Side-chain edits to an antibody against CyaY

The target was CyaY, an iron-sulfur cluster assembly protein from Buchnera aphidicola. The site covered several strands, their connecting loops and part of a helix, and mixed acidic side chains with hydrophobic ones.

Target sequence: MHDIMFHKKIKKTLSTIEEVLNNNNKNIDFDYLLLDNMLEITFSNNKKIILTSQIFLKQLWIATSNQGYHLLYKKRTWICIRSKKTIKKILKKEFFIQTNYLFKLNLLNNI

Starting antibody Fv: VH: QVQLQQSGSELVRPGASVKLSCKASGYTYTSNIAHWVKQRPGQGLEWIGTIFIFFGLTYYDEKFKNKATLTVDTSSSTAFMQLSSLTSEDSAVYFCTRPFRKRRSKVAREYWGQGTLVTVSA VL: QAVVTQESALTTSPGETVTLTCRSSTGAVAEVYSVNWVQEKPDHFFTGLIGDTSTRYPGVPARFSGSLIGHKAALTITGAQTEDESVYFCALVLSSIKVFGGGTKLTVL

In silico complex, binder last:
Amino acid sequence: MHDIMFHKKIKKTLSTIEEVLNNNNKNIDFDYLLLDNMLEITFSNNKKIILTSQIFLKQLWIATSNQGYHLLYKKRTWICIRSKKTIKKILKKEFFIQTNYLFKLNLLNNI
Amino acid sequence: QVQLQQSGSELVRPGASVKLSCKASGYTYTSNIAHWVKQRPGQGLEWIGTIFIFFGLTYYDEKFKNKATLTVDTSSSTAFMQLSSLTSEDSAVYFCTRPFRKRRSKVAREYWGQGTLVTVSA
Amino acid sequence: QAVVTQESALTTSPGETVTLTCRSSTGAVAEVYSVNWVQEKPDHFFTGLIGDTSTRYPGVPARFSGSLIGHKAALTITGAQTEDESVYFCALVLSSIKVFGGGTKLTVL
């Protein structure tokens, strides 16, 4: 993947996740910051999810309260190298653990 | 009331090393990014590098890869930059900048430290 | 890598609208970069103004706005004031890498 395409996909991916957060924040106490191409999500219990790119490996890195994930973009989606999980699966689990609420995640089907 | 307090000015000899600090205070919310910036007199700003705390991930401008080393002490909320093998070209004011967002605020702010003057003199 | 170019100096008058620009040597700013704008006042006093291209930081006067114009980033001051006399830097942010422009000295007469 060329550098420009990688940066575009990261930017699109993070903005899509931001849109999911905005669509789910009416009744759930969490905050987020998207700045300098890093997305940080903070829950009311002070647990976090942090998403950023690793430029040299062309990877998306996700840190949750319990685990880190390194994802490659393959077959039009981000897939964890080790666990084979998608972004949707990773975030579905973590959002539920931290909030006890099932987020509407349909926007994450194609990333 | 967020402040980034940087360490005091340094007068050092060529070939030495110096470790600069940047302590965040007056805030209750997390910051996972610290950037370091160089400014020589009458010149623009040069980005040196960035550290991401939770990943232990550092990025350096190519010019500074063998000059600067970025670290963080999370218990004291202090970011550090060590400059090694100093030359006269390293004489500058060095800034740290860190974004912070107060809980329930919709937008971050980018805070800048006051700068640390480093003078390399024979 | 990329060279970021800003006007070296601009002059305006109180009440006028002025636009500062920021371009990359490697092409269009819009699709790839986030753009930060920072103000430097005398004695190395830096204040962030705009993040993520167009997001005004809390406490920054509404007369400051960030945008994209063509292939460039822009900082527009609508109704410039004498206290806006400063040096303004842009930074192009690509993932975790920043590249600063040379700064624009704005004079308000």
């Amino acid at each position: 993947m060329h550098d420009i395409m990688f940066h575009k996909k990261i930017k699109k991916t993070l903005s899509t996740i931001e849109e999911v957060l905005n669509n789910n924040n009416k009744n759930i106490d969490f905050d987020y910051l998207l700045l300098d191409n890093m997305l940080e999500i903070t829950f009311s219990n002070n647990k976090k999810i942090i998403l950023t790119s690793q430029i040299f490996l062309k990877q998306l890195w996700i840190a949750t309260s319990n685990q880190g994930y390194h994802l490659l973009y393959k077959k039009r989606t981000w897939i964890c190298i080790r666990s084979k999980k998608t972004i949707k699966k990773i975030l579905k689990k973590e959002f539920f653990i931290q909030t006890n609420y099932l987020f509407k995640l349909n926007l994450l089907n194609n990333i | 009331q967020v402040q980034l307090q940087q360490s005091g000015s340094e007068l050092v000899r060529p070939g030495a090393s110096v470790k600069l600090s940047c302590k965040a205070s007056g805030y209750t919310y997390t910051s996972n990014i610290a950037h370091w910036v160089k400014q020589r007199p009458g010149q623009g700003l040069e980005w040196i590098g960035t550290i991401f705390i939770f990943f232990g991930l550092t990025y350096y401008d190519e010019k500074f890869k063998n000059k600067a080393t970025l670290t963080v002490d999370t218990s004291s909320s202090t970011a550090f930059m060590q400059l090694s093998s100093l030359t006269s070209e390293d004489s500058a004011v060095y800034f740290c900048t860190r974004p912070f967002r107060k809980r329930r605020s919709k937008v971050a702010r980018e805070y800048w430290g006051q700068g640390t003057l480093v003078t390399v003199s024979a | 890598q990329a060279v970021v170019t800003q006007e070296s100096a601009l002059t305006t008058s109180p009440g006028e609208t002025v636009t500062l620009t920021c371009r990359s040597s490697t092409g269009a700013v819009a699709e790839v970069y986030s753009v930060n704008w920072v103000q430097e006042k005398p004695d190395h006093f830096f204040t962030g103004l705009i993040g993520d291209t167009s997001t005004r930081y809390p406490g920054v006067p509404a007369r400051f706005s960030g945008s994209l114009i063509g292939h460039k980033a822009a900082l527009t001051i609508t109704g410039a004031q004498t206290e806006d006399e400063s040096v303004y830097f842009c930074a192009l942010v690509l993932s975790s890498i920043k590249v600063f422009g040379g700064g624009t000295k704005l004079t308000v007469l």

All structures and binding outcomes here were computed, and none was measured. Numbering runs sequentially along each chain. Antibody residues are labelled VH or VL, and unlabelled residues belong to the target. Each mutant was made from the running best, initially the starting design.

With VL Val32→Ile + VL Ile97→Arg, binding was predicted to be comparable to the start. In CDR-L1, valine had rested against Ile4 and His7 of the target helix, whereas isoleucine kept only His7. In CDR-L3, arginine gave up packing against Ile55 and only grazed Phe56. Elsewhere, one hydrogen bond to Asp36 replaced another, so gains and losses may have balanced. Neither edit was kept.

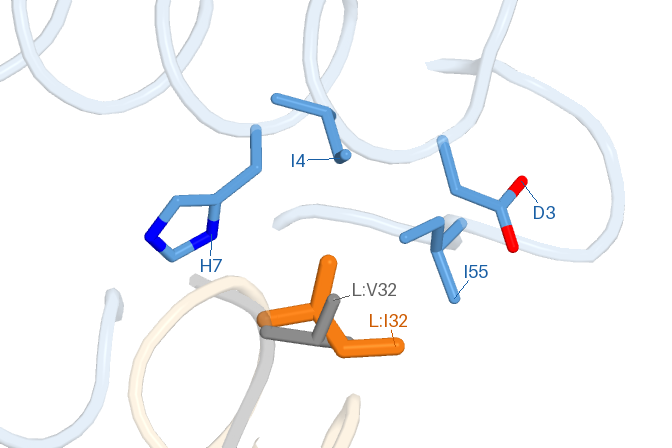
VL Val32→Ile near Ile4 and His7, with the old side chain gray, the new one orange and target residues blue. Only one of the repeated predictions is pictured each time, with dashes for its possible hydrogen bonds; the text follows the consensus of the predictions, so the two can differ.

The VL Val32→Leu + VL Ser34→Thr mutant had a tighter predicted grip than before. Leucine kept Ile4 and traded His7 for Lys8, perhaps fitting the helix better with its longer reach. The other CDR-L1 edit exchanged a faint contact with Asn37 for one with Lys11. An unfavorable approach of VH Glu110 to the similarly charged Asp36 also disappeared, although so did a backbone hydrogen bond from VL Ala30 to Lys11. Both edits were carried forward.

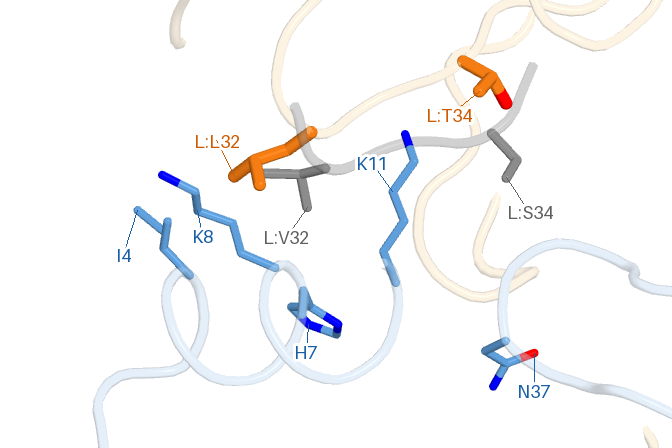
VL Val32→Leu + VL Ser34→Thr with Ile4, His7, Lys8, Lys11 and Asn37.

For VH Tyr29→Leu + VH Pro99→Thr, computed affinity declined from the running best. The CDR-H1 position made little contact either way, but in CDR-H3 threonine largely lost proline's packing against Leu35. The pose shifted, and VH Phe55 left Thr52 and Trp61. Either original residue may have helped shape its loop, and both were retained.

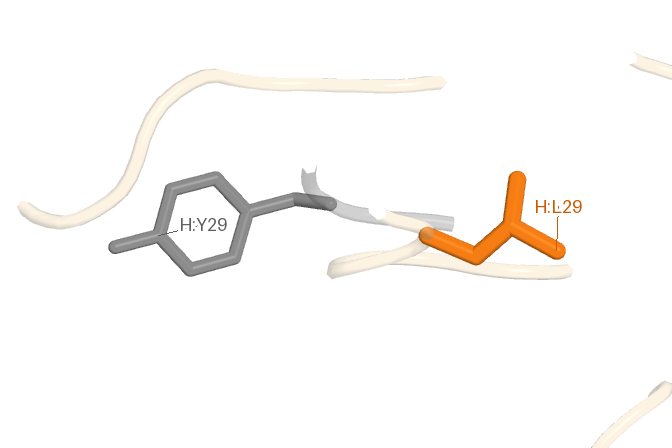
VH Tyr29→Leu, with the old binder laid onto the new pose and no target residue close enough to draw.

The predicted affinity of VH Arg103→Gln + VH Arg104→Ile sank far below the running best. Both CDR-H3 arginines had formed salt bridges with Asp29, and VH Arg104 had also made hydrogen bonds with Asp31 and the Phe30 backbone. Glutamine found no lasting partner, while isoleucine merely lay against Asp31. Removing two positive charges from this acidic stretch probably explained the loss, and the pair was discarded.

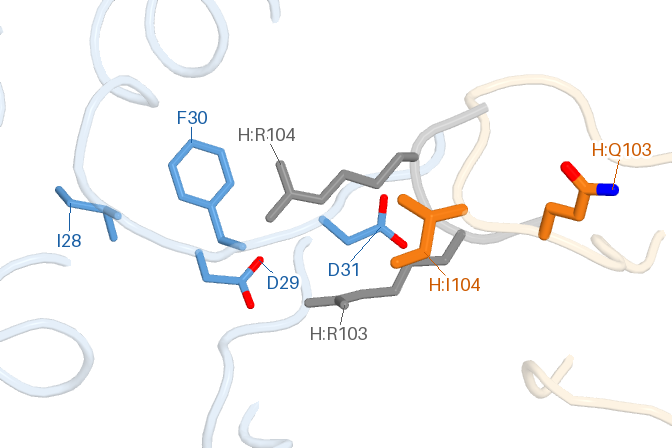
VH Arg103→Gln + VH Arg104→Ile with Ile28, Asp29, Phe30 and Asp31.

VH Phe55→Leu + VL Leu32→Val was predicted to disfavor complex formation. The CDR-H2 phenylalanine had spanned Ile50, Thr52, Trp61, Ile62 and Ala63, and the smaller leucine missed Trp61 and Ile62. The restored CDR-L1 valine lost Lys8, though its backbone gained a hydrogen bond to His7. Reduced packing at either position could have been responsible. Both edits were dropped.

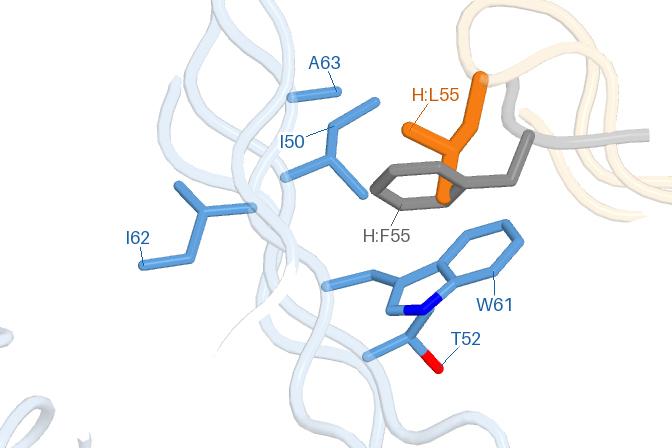
VH Phe55→Leu with Ile50, Thr52, Trp61, Ile62 and Ala63.

In the modelled complex, VH Arg101→Phe + VH Ala108→Tyr was a strongly affinity-reducing change and was rejected. Arginine had supplied a salt bridge to Asp31 and a hydrogen bond to the Tyr32 backbone, and both CDR-H3 residues had touched Leu33. The mutant could not be placed reliably, so lost charge pairing and crowding by the rings remained conjectures.

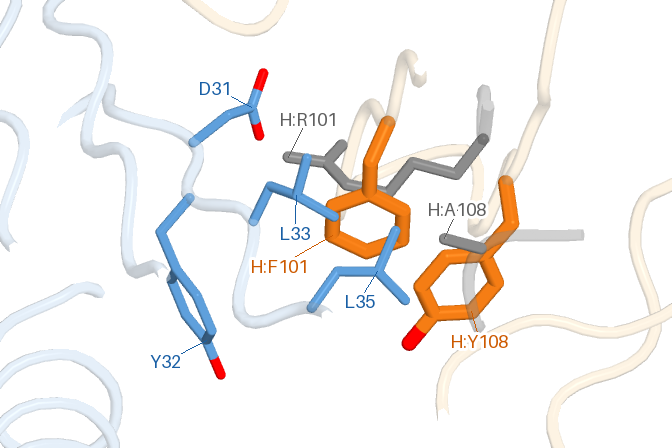
VH Arg101→Phe + VH Ala108→Tyr with Asp31, Tyr32, Leu33 and Leu35.

With VH Thr58→Met + VH Ala108→Pro, binding was expected to be poorer. In CDR-H2, methionine lost threonine's glancing contact with Phe56, while proline added Leu35 to alanine's contact with Leu33. However, the antibody shifted, separating VH Phe52 from Met38 and breaking the hydrogen bond from VH Asn32 to Glu40. Proline restricts the backbone, which may have contributed. The running best stayed unchanged.

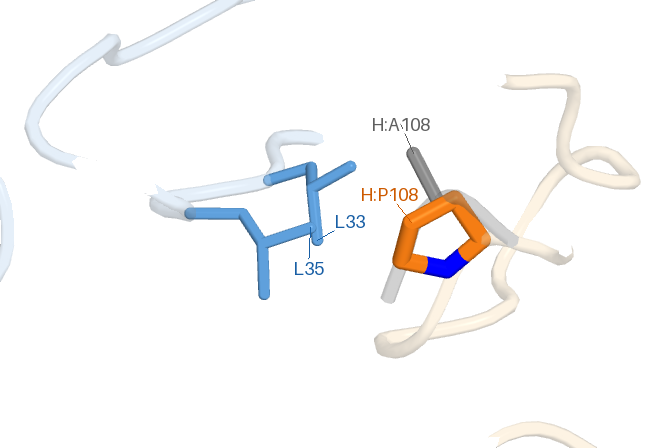
VH Ala108→Pro near Leu33 and Leu35, with the old binder laid onto the new pose.

The VH Pro99→Leu + VL Ser96→Pro mutant's modelled grip was looser than before. Leucine preserved the Leu35 contact, and the CDR-L3 position only brushed the target with either residue. These local contacts did not explain the decline, but the pose moved, costing VH Phe54 its packing against Ile50 and VH Phe55 its packing against Thr52. Removing one proline and adding another may have reshaped the loops. Neither edit was kept.

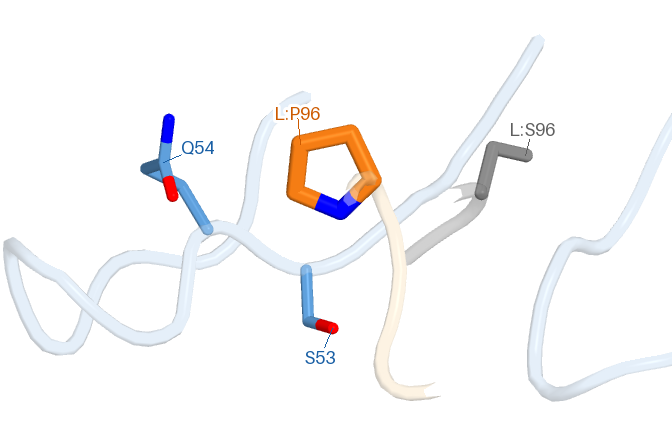
VL Ser96→Pro near Ser53 and Gln54, with the old binder laid onto the new pose.

For VH Arg101→Lys + VL Ser95→Gly, computed affinity showed no real departure from the running best. Lysine reproduced arginine's salt bridge to Asp31 and hydrogen bond to the Tyr32 backbone, suggesting that either cation could serve. In CDR-L3, glycine surrendered a hydrogen bond to His7 and packing against Asn37 and Ile55, without an evident net cost to the pair. The mutant was not adopted.

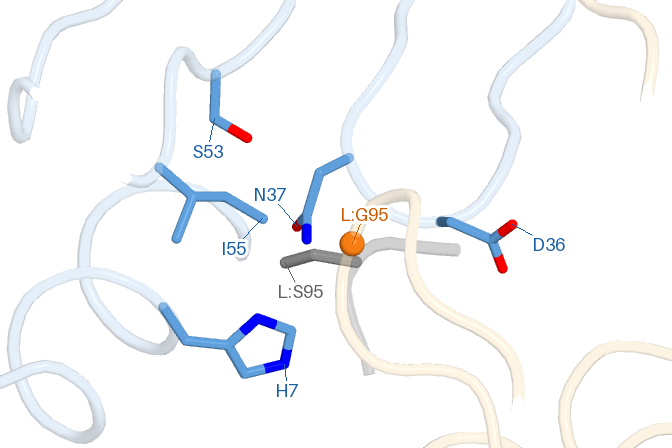
VL Ser95→Gly with His7, Asp36, Asn37, Ser53 and Ile55.

The predicted affinity of VH Phe54→Glu + VL Ser95→Gly fell below the running best. The CDR-H2 ring had covered Ile50 and Ala63, whereas glutamate lay against Lys48 in a shifted pose. Glycine again lost serine's bond to His7. A carboxylate plausibly suited the hydrophobic patch poorly, though that edit was never tested alone. The pair was set aside.

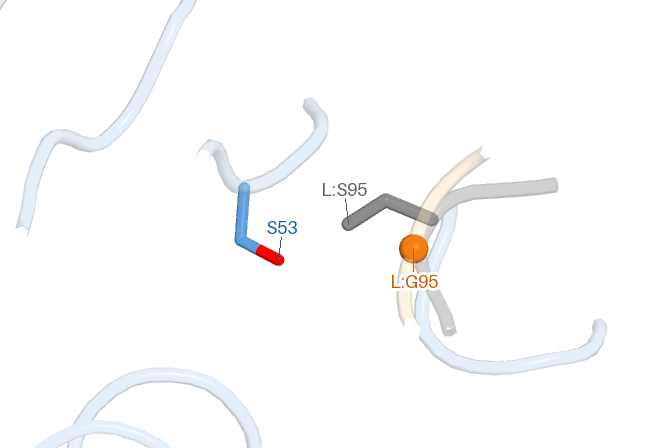
VL Ser95→Gly near Ser53, with the old binder laid onto the new pose.

VH Asn32→Ser + VH Arg101→Lys was predicted to favor complex formation. In CDR-H1, asparagine had hydrogen-bonded to Glu40. The smaller serine did so through both side chain and backbone, and also touched Lys48. Lysine preserved arginine's contacts. As the pose shifted, the VH Thr30 backbone bonded to Lys48, while VH Phe55 left Thr52 and Trp61. A closer fit of CDR-H1 may have helped, and both edits entered the running best.

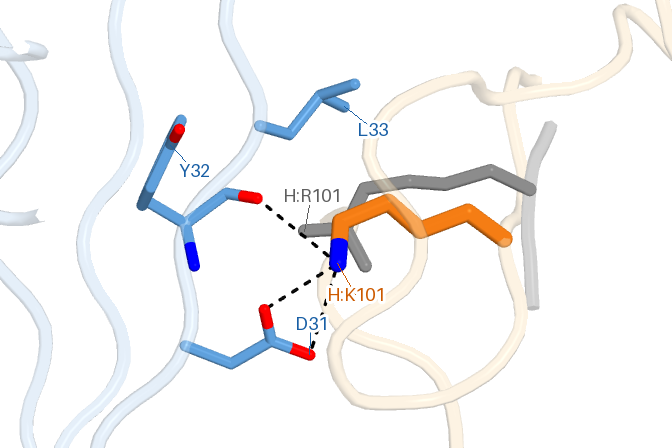
VH Arg101→Lys with Asp31, Tyr32 and Leu33.

VH Lys101→Met + VH Arg104→Tyr sharply reduced affinity in the modelled complex. Methionine lay along Asp31, Tyr32 and Leu33 but made neither the salt bridge nor the hydrogen bond. Tyrosine replaced arginine's salt bridge to Asp29 with a hydrogen bond and packing, and lost the bonds to the Ile28 and Phe30 backbones. Neutral contacts apparently could not substitute for charge here, and the edits were discarded.

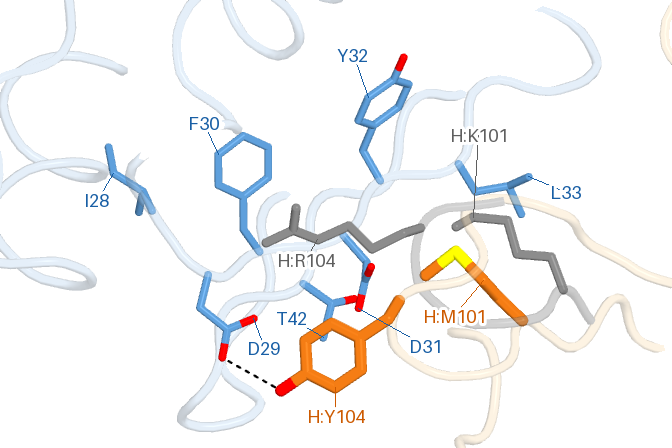
VH Lys101→Met + VH Arg104→Tyr with the target stretch from Ile28 to Leu33.

With VH Ile53→Ser + VL Ile97→Tyr, binding was predicted to be better. In CDR-H2, isoleucine had made no persistent contact, and serine only skimmed Ile50 and Ala63. In CDR-L3, tyrosine kept the packing against Phe56 and added both packing and a hydrogen bond with Gln54, as a ring bearing a hydroxyl can. VH Ser31 also gained a bond to Glu40, so either chain may have contributed. Both edits were carried forward.

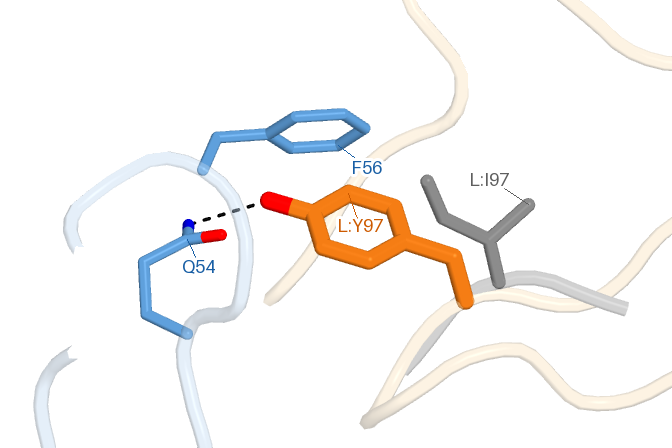
VL Ile97→Tyr with Gln54 and Phe56.

The VH Thr58→Ile + VL Ser54→Thr mutant's predicted grip was about as tight as before. Neither position, in CDR-H2 and CDR-L2 respectively, engaged the target consistently before or after, which probably explained the lack of effect. The edits were left out.

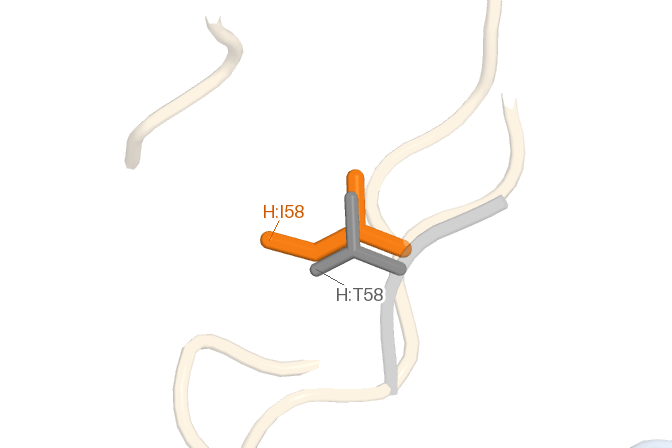
VH Thr58→Ile, with no target residue close enough to draw.

For VH Ala34→Leu + VL Ala30→Gly, computed affinity stayed level with the running best. These CDR-H1 and CDR-L1 positions had no stable target contact in either form. Changes elsewhere may have cancelled out, as when VH Phe52 took over Ile50 from VH Leu57. Neither edit was kept.

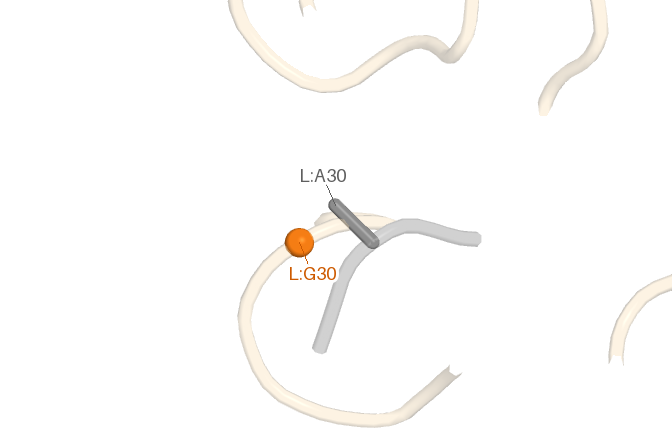
VL Ala30→Gly, with no target residue close enough to draw.

The overall best design combined VH Asn32→Ser + VH Ile53→Ser + VH Arg101→Lys + VL Val32→Leu + VL Ser34→Thr + VL Ile97→Tyr. It was predicted to bind far better than the start, with a confidently modelled interface.

Final sequence: VH: QVQLQQSGSELVRPGASVKLSCKASGYTYTSSIAHWVKQRPGQGLEWIGTIFSFFGLTYYDEKFKNKATLTVDTSSSTAFMQLSSLTSEDSAVYFCTRPFKKRRSKVAREYWGQGTLVTVSA VL: QAVVTQESALTTSPGETVTLTCRSSTGAVAELYTVNWVQEKPDHFFTGLIGDTSTRYPGVPARFSGSLIGHKAALTITGAQTEDESVYFCALVLSSYKVFGGGTKLTVL

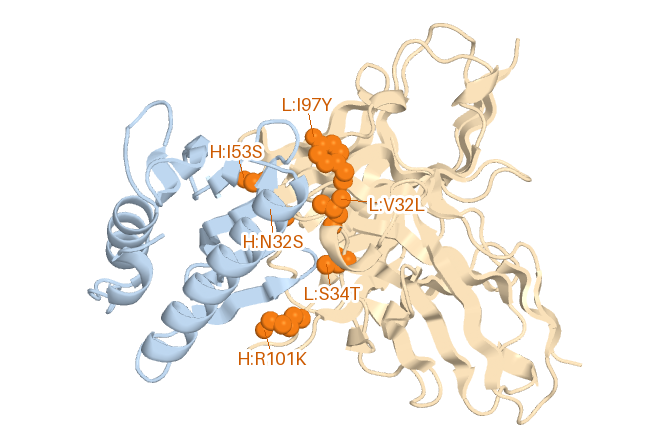
The final complex, with the target pale blue, the antibody pale orange and side chains that differ from the start as orange spheres.

Against this target, the predictions most clearly favored positive charge in CDR-H3 facing Asp29 and Asp31: lysine or arginine at VH 101, with arginines at VH 103 and VH 104. They also favored keeping CDR-H2 aromatic and hydrophobic, with VH Phe54 and VH Phe55 retained and VH Phe52, VH Leu57 and VH Tyr59 covering the surface around Met38, Ile50 and Trp61. Small polar residues at VH 31 and VH 32 suited Glu40. In VL, the favored combination put leucine at VL 32 against the helix, hydrogen-bonding side chains at VL 34 and VL 36 beside Asp36, and tyrosine at VL 97 against Gln54 and Phe56.

The changes to avoid were neutralizing the CDR-H3 cations, replacing the CDR-H2 rings with smaller or acidic side chains, and adding or removing prolines in the CDR3 loops. Because every mutant paired two edits, each preference for a single position remained an inference.